# Side-chain substitutions in a minibinder against a LysM protein

The starting design is an 81-residue, three-helix minibinder directed at the peptidoglycan-binding protein LysM from Flavobacteriaceae. Its second helix lies along a largely hydrophobic surface of the target, flanked by the first and third. All structures and binding effects described here are predicted by computation, and none is measured.

Target sequence: MAFKESQGKYTAVNTLGYLGKYQFGRTTLQRFKIYNTQAFLNNPELQEKAFIALCKVNKWILRKDIQRSVGKTINGVKITESGILAAAHLSGAGNVKKFLRSNGAIRFADAYGATIQSYLKKFEGYDVSIIKANRFATV

Starting design: DDDDDLEEQFEEYMEFIKKMFRRFKSKGGNLELAVIFLLFQMFNLFRIASFKRKKGGSKKVAEYTERMMKKLEEMLKELQQ

Predicted structure:
């Protein structure tokens, strides 16, 4: 399989109606006032801006979970802010909440077979302090 | 050949990332956008590499993906110095 087929296409729409490189749901697009889905699919820069905004929203959503969990070890994995943000991007903030609140008893694998633990471990060593939590981040 | 196409695809993708990085870097006074952009490209590349390994994918794809992640990590370190 060629690399470009596997790297997430900006024009992708799956059978559940998720859109683009990062597979946005329509409620997420509506949060960012993106209503023209065809224009969104043809605009890589807009998709990247929406994803950046979602990161700031996710940091806000997870702010208490970060405060409670950073520094702990869960299932043998050290919990860090960068790890939580990576897992939120790749598995969704809701699933990260469930994983953290259950002390790792509730486990998730994404469609690609990677687990929340693998994301937490791989990305534990990055400084994300410059990223500002923002409930109302926009594109 | 598939290997030649693959290297070209990675080079094109890397050039796109550099273009977007420069655009976000020029817009941000505190570099926040550029940091988020680089980190999340690395997150996405890790997912791609994980997918390829699970499907019995090419060692070449995993190798190029790791090289790209390393280059992005270097860019991130330089940005935050």
């Amino acid at each position: 399989m060629a690399f470009k087929e596997s790297q997430g296409k900006y024009t992708a729409v799956n059978t559940l109606g998720y859109l683009g490189k990062y597979q946005f749901g329509r409620t997420t697009l509506q949060r960012f006032k993106i209503y023209n889905t065809q224009a969104f699919l043809n605009n890589p820069e807009l998709q990247e801006k929406a994803f950046i905004a979602l990161c700031k929203v996710n940091k806000w959503i997870l702010r208490k979970d970060i405060q409670r969990s950073v520094g702990k070890t869960i299932n043998g994995v050290k919990i860090t802010e960068s790890g939580i943000l990576a897992a939120a991007h790749l598995s969704g903030a809701g699933n990260v909440k469930k994983f953290l609140r259950s002390n790792g008893a509730i486990r998730f694998a994404d469609a690609y077979g990677a687990t929340i633990q693998s994301y937490l471990k791989k990305f534990e060593g990055y400084d994300v302090s410059i990223i500002k939590a923002n409930r109302f981040a926009t594109v | 050949d598939d290997d030649d196409d693959l290297e070209e695809q990675f080079e094109e993708y890397m050039e796109f990332i550099k273009k977007m990085f420069r655009r976000f870097k020029s817009k941000g006074g505190n570099l926040e956008l550029a940091v988020i952009f680089l980190l999340f490209q690395m997150f996405n590349l890790f997912r791609i590499a994980s997918f390829k390994r699970k499907k019995g994918g090419s060692k070449k794809v995993a190798e190029y993906t790791e090289r790209m992640m390393k280059k992005l990590e270097e860019m991130l370190k330089e940005l935050q110095q």

In each trial, substitutions are made in the parent, the best binder design up to that point.

## The central helix and the C-terminal edge

Trial 1 makes F46Y, where the binder's phenylalanine rests against target Tyr119, Lys122 and Phe123. Predicted binding is essentially unchanged, and the parent stays. Tyrosine meets the same residues, so its hydroxyl appears to add little.

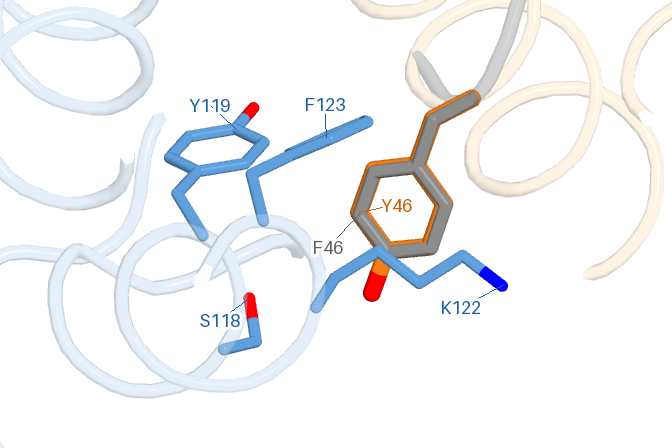
F46Y beside target Tyr119, Lys122 and Phe123, with the old side chain gray, the new one orange and target residues blue. Throughout, dashed lines are the polar contacts of just the one model drawn; the description keeps to bonds found in a majority of the models.

Trial 2 combines F46Y with D1M and K77R, at two positions lacking steady target contact. The modelled interface improves, and all three are carried forward. Binder Met1 reaches target Met1, Tyr46 keeps its partners, and Arg77 stays uninvolved. Since F46Y alone is neutral, the gain probably needs at least one of the others.

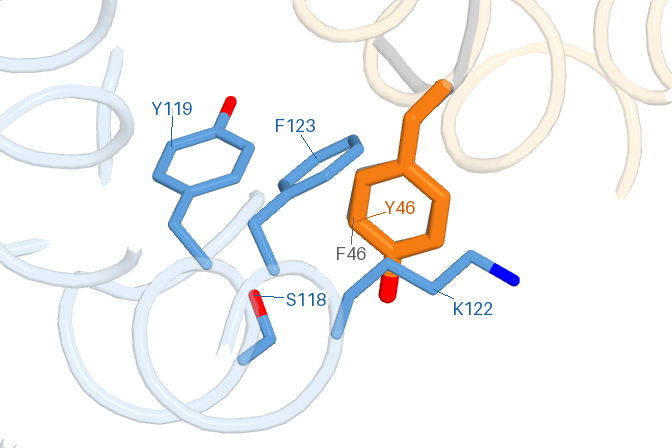
F46Y with target Ser118, Tyr119, Lys122 and Phe123.

Trial 3, Q80N, shortens a glutamine that hydrogen-bonds to the backbone of target Asp127. The variant is predicted to bind more weakly. Asparagine loses the bond, plausibly because its amide falls short.

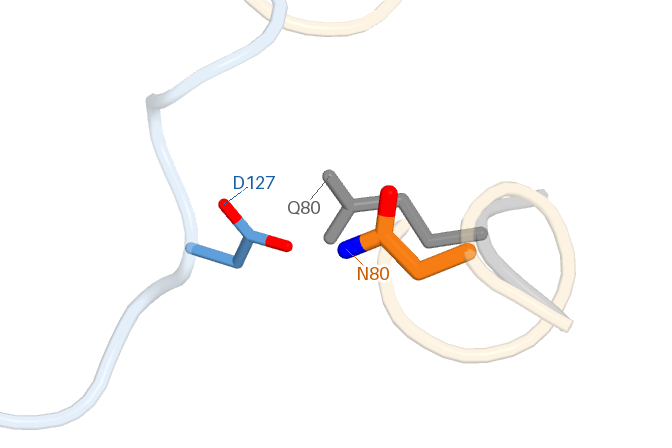
Q80N near target Asp127.

Trial 4 pairs F37Y with M69E; the phenylalanine lies against target Glu48, while the methionine only grazes target Lys122 and Phe123. The predicted effect is positive, and this becomes the parent. Binder Tyr37 adds contact with target Ile52, and Glu69 forms a salt bridge to target Lys122. Either added packing or charge pairing could be responsible.

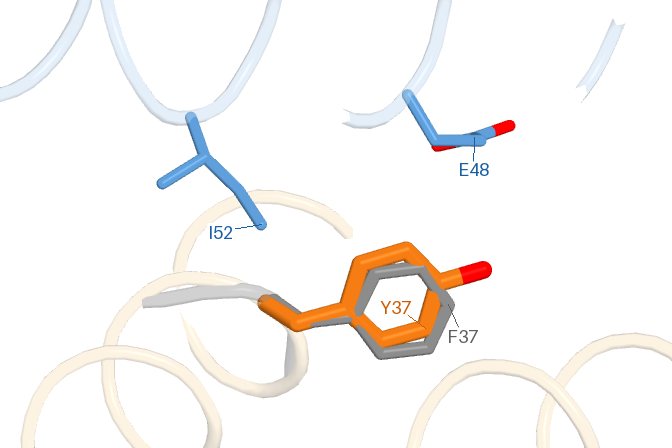
F37Y beside target Glu48 and Ile52.

## Polar contacts and the flanking helices

Trial 5 introduces F10L, Q41N and N44M. Binder Phe10 touches target Phe3, Gln41 hydrogen-bonds to target Tyr22 and Glu48, and Asn44 sits against that same tyrosine. Predicted binding is reduced. Met44 keeps its neighbour, but Leu10 loses contact and Asn41 makes neither hydrogen bond, suggesting insufficient reach.

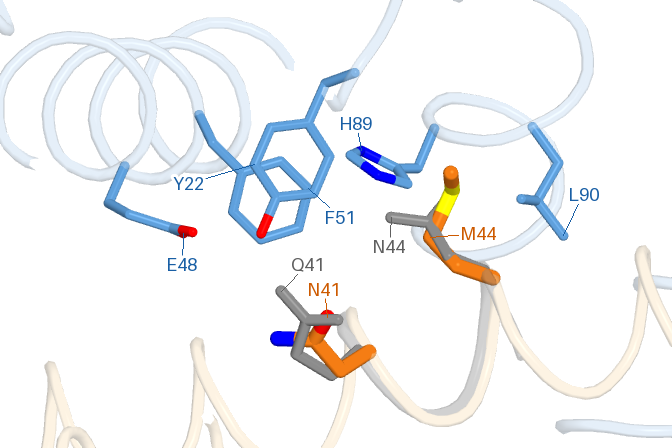
N44M and Q41N among target Tyr22, Glu48 and Phe51.

Trial 6 uses Q80L to replace the amide bonded to target Asp127. The modelled interface deteriorates sharply. Leucine has no steady contact, and its side chain's inability to hydrogen-bond may matter in this parent.

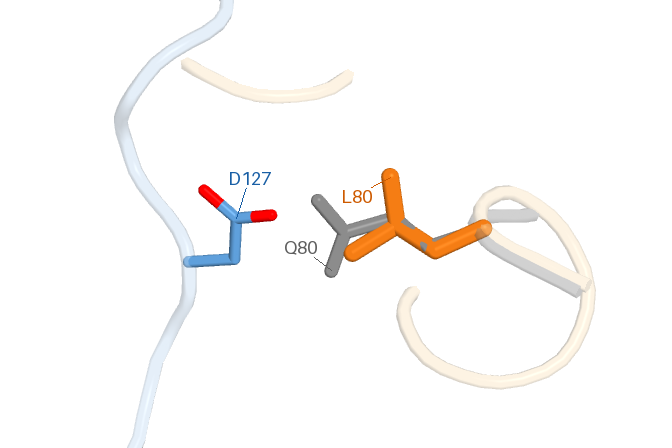
Q80L near target Asp127.

Trial 7 brings together F10L, E12K and F24M. The original residues respectively touch target Phe3, form a salt bridge with target Lys4, and cover target Glu48, Lys49 and Ile52. The combination is predicted to be very harmful. Binder Leu10 and Lys12 disengage, and Met24 retains only target Ile52. Lost aromatic packing and the charge reversal may both contribute.

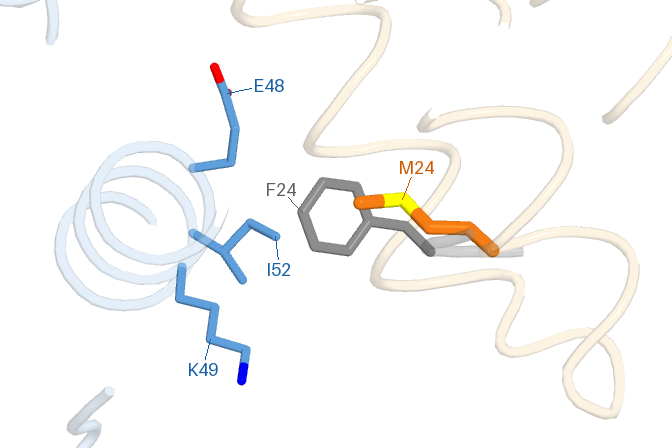
F24M beside target Glu48, Lys49 and Ile52.

Trial 8 applies F24I, I36T and R47H. Besides binder Phe24, this alters Ile36, nestled among target Ile52, Cys55, Lys56 and Ile131, and Arg47, which touches target Tyr112 and bonds to the backbone of target Leu90. Predicted binding is greatly reduced. No reliable binding arrangement emerges, so contacts cannot apportion the loss.

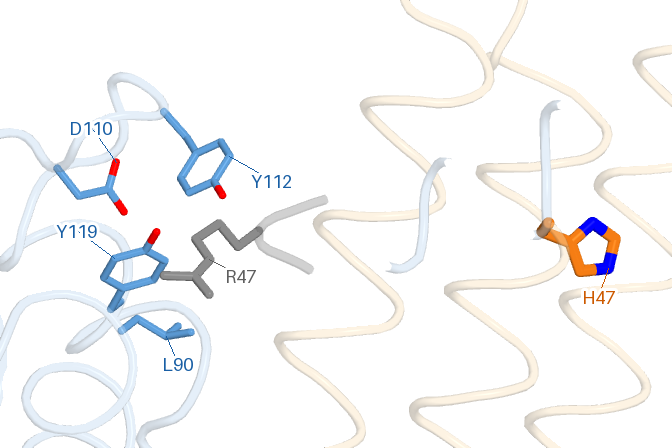
R47H overlaid on the parent's pose, near target Leu90 and Tyr112.

Trial 9 tests F43W and E73K. Binder Phe43 sits among target Ala86, His89, Leu90 and Phe123, and Glu73 hydrogen-bonds to target Tyr126. The predicted effect is strongly negative. Tryptophan additionally reaches target Leu85, while lysine still touches the tyrosine but loses the bond. That loss, or crowding by the larger ring, may outweigh the added contact.

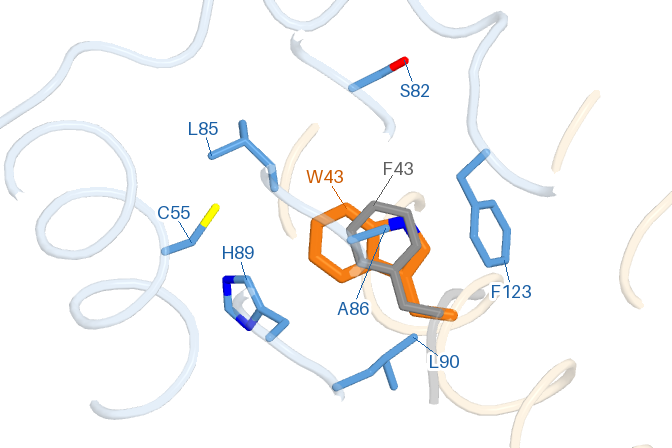
F43W among target Leu85, Ala86, His89, Leu90 and Phe123.

Trial 10, Q80R, exchanges the glutamine at the backbone of target Asp127 for a longer, charged residue. This design is predicted to bind far more weakly. Its placement is uncertain, leaving no contacts to explain why.

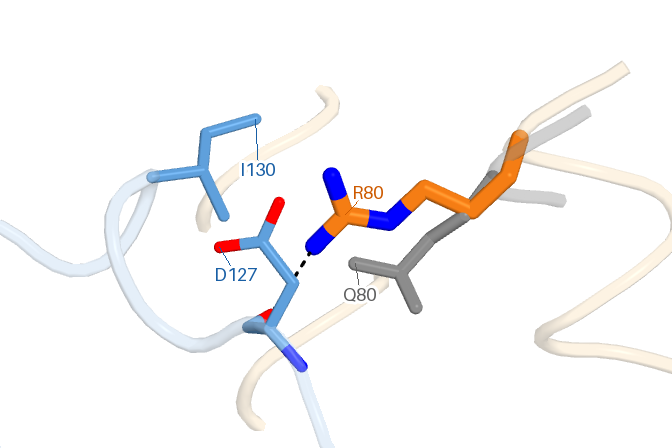
Q80R near target Asp127 and Ile130.

Trial 11 makes F24R, replacing the ring over target Glu48, Lys49 and Ile52. Predicted binding falls steeply, and the binder cannot be positioned with confidence. Arginine probably mimics the ring's nonpolar packing poorly, despite the nearby glutamate.

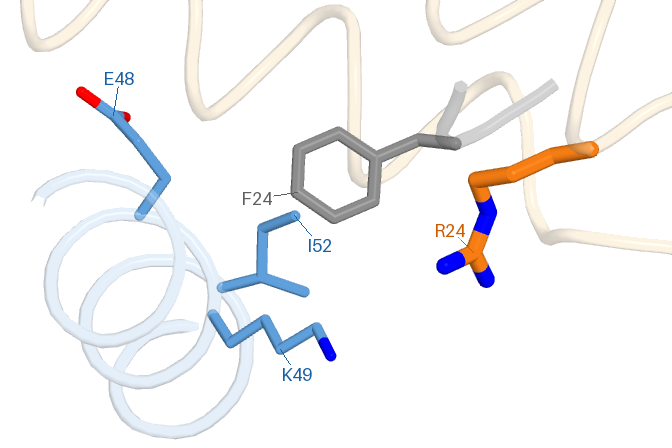
F24R overlaid on the parent's pose, beside target Glu48, Lys49 and Ile52.

## The interface core and its rim

Trial 12 introduces F40I where the binder meets target Phe51, Cys55 and His89. The variant is predicted to bind more tightly and becomes the parent. Isoleucine trades target Cys55 for Ile52 and keeps the other partners, so a compact, branched side chain may fit better. Elsewhere, binder Lys27 gains a salt bridge to target Glu45, while binder Arg47 loses its backbone hydrogen bond.

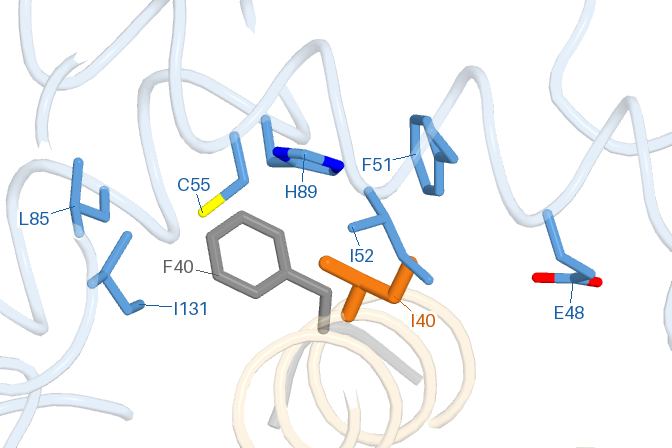
F40I among target Phe51, Ile52, Cys55 and His89.

Trial 13 couples N44M, at the asparagine against target Tyr22, with R53K, at an arginine without a steady target partner. The pair is predicted to be severely harmful. With no dependable model of the complex, contacts offer no explanation.

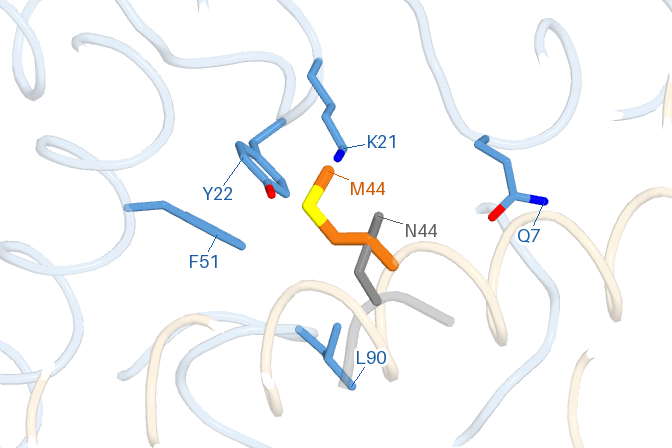
N44M overlaid on the parent's pose, near target Lys21 and Tyr22.

Trial 14 joins M68I to Q80L, changing a methionine that touches target Phe3 and the glutamine bonded to target Asp127. Predicted binding drops markedly. No convincing docked structure results, so the structural cause is unclear.

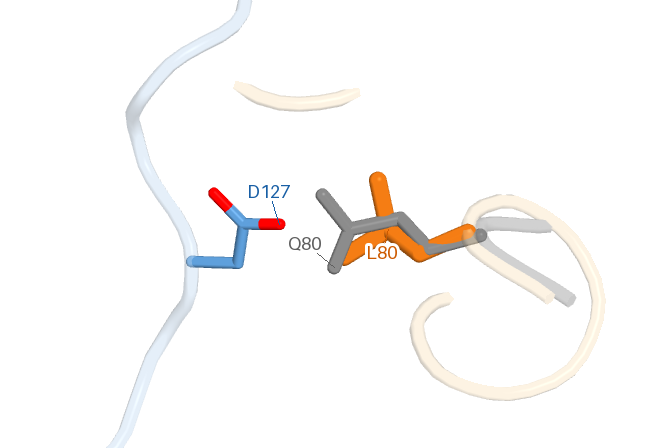
Q80L overlaid on the parent's pose, near target Asp127.

Trial 15 isolates Q41N, shortening the side chain that bridges target Tyr22 and Glu48. The predicted effect is heavily negative, and the binder's position becomes uncertain. Because the amide is retained, glutamine's length is probably what matters, consistent with the bonds lost in trial 5.

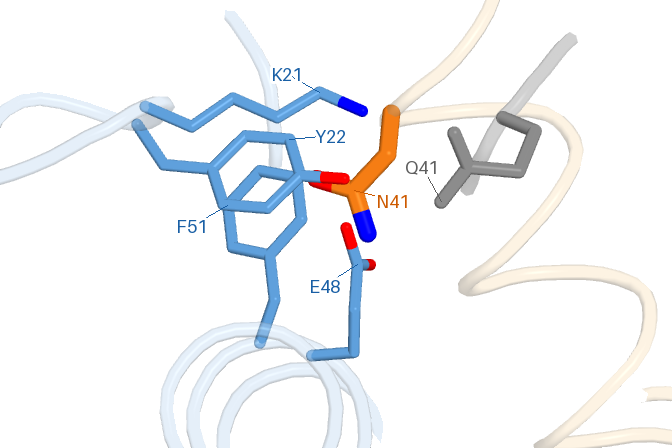
Q41N overlaid on the parent's pose, near target Tyr22 and Glu48.

Trial 16 repeats Q80L alone, removing the amide bonded to target Asp127 from a parent that now carries Ile40. Here the substitution is predicted to be harmless, though it is not adopted. Leucine merely brushes the aspartate. The contacts do not explain the contrast with trial 6, but the result casts suspicion on M68I in trial 14.

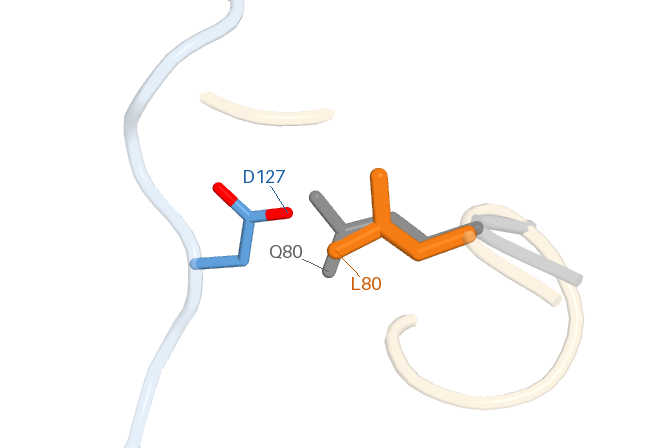
Q80L beside target Asp127.

Trial 17 tests N44M by itself, at the asparagine adjoining target Tyr22. The design is predicted to bind much more weakly and has no trustworthy placement. This substitution could therefore account for trial 13; perhaps a longer, nonpolar chain fits this partly polar site badly.

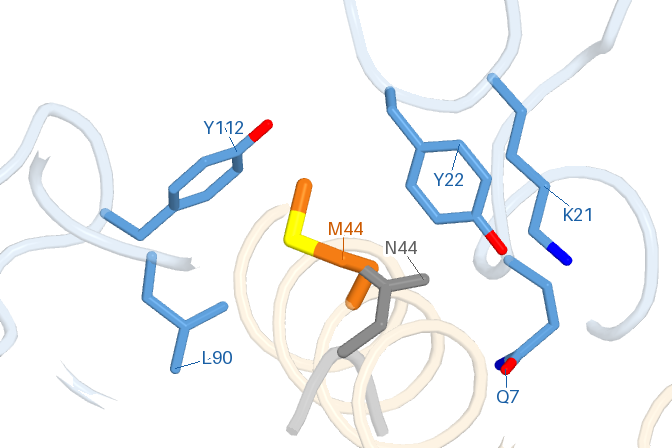
N44M overlaid on the parent's pose, among target Gln7, Lys21 and Tyr22.

Trial 18 combines Y13R and L33E. Binder Tyr13 touches target Phe3 and Gln7 and hydrogen-bonds to target Lys21, whereas Leu33 skims target Ile52 and Lys56. Predicted binding is about the same, and the parent is retained. Arg13 loses the tyrosine's contacts, while Glu33 rests on target Ile52 and forms a salt bridge with target Lys56. The changes may offset each other.

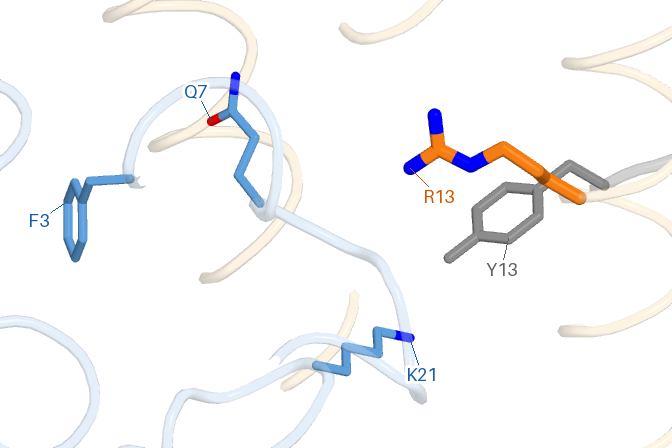
Y13R near target Phe3, Gln7 and Lys21.

## The interface as a whole

The best design comes from trial 12 and carries D1M, F37Y, F40I, F46Y, M69E and K77R. It is predicted to bind far more tightly than the starting design, with a confidently modelled interface.

Final design: MDDDDLEEQFEEYMEFIKKMFRRFKSKGGNLELAVIYLLIQMFNLYRIASFKRKKGGSKKVAEYTERMEKKLEEMLRELQQ

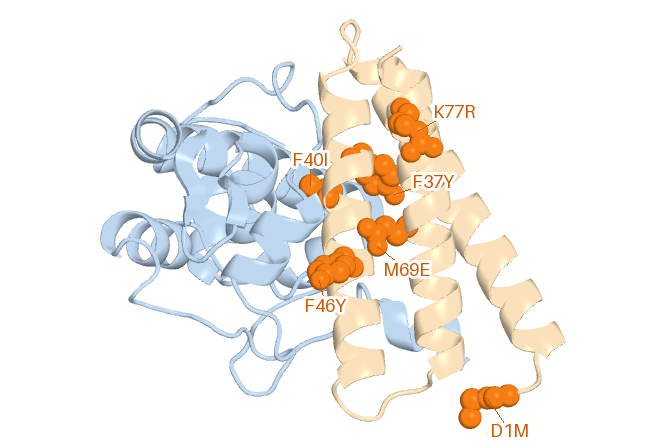
The final complex, with the target pale blue, the binder pale orange and side chains that differ from the start as orange spheres.

The predictions favor a hydrophobic binder core of well-matched shape: isoleucine over phenylalanine at position 40, and Phe24 against target Glu48, Lys49 and Ile52. Binder Ile36, Phe43, Arg47 and Glu73 also appear worth keeping, although they are changed only in combinations. Likewise, Tyr37 and Glu69, the latter facing target Lys122, are supported only as a pair.

Beside the core, the predictions favor amides of particular lengths, with binder Gln41 reaching target Tyr22 and Glu48, and Asn44 next to that tyrosine. Glutamine is the safest choice at binder position 80, where leucine is tolerated in only one parent. The clearest things to avoid, by these predictions, are arginine at 24 or 80, a shortened amide at 41 or 80, and methionine at 44.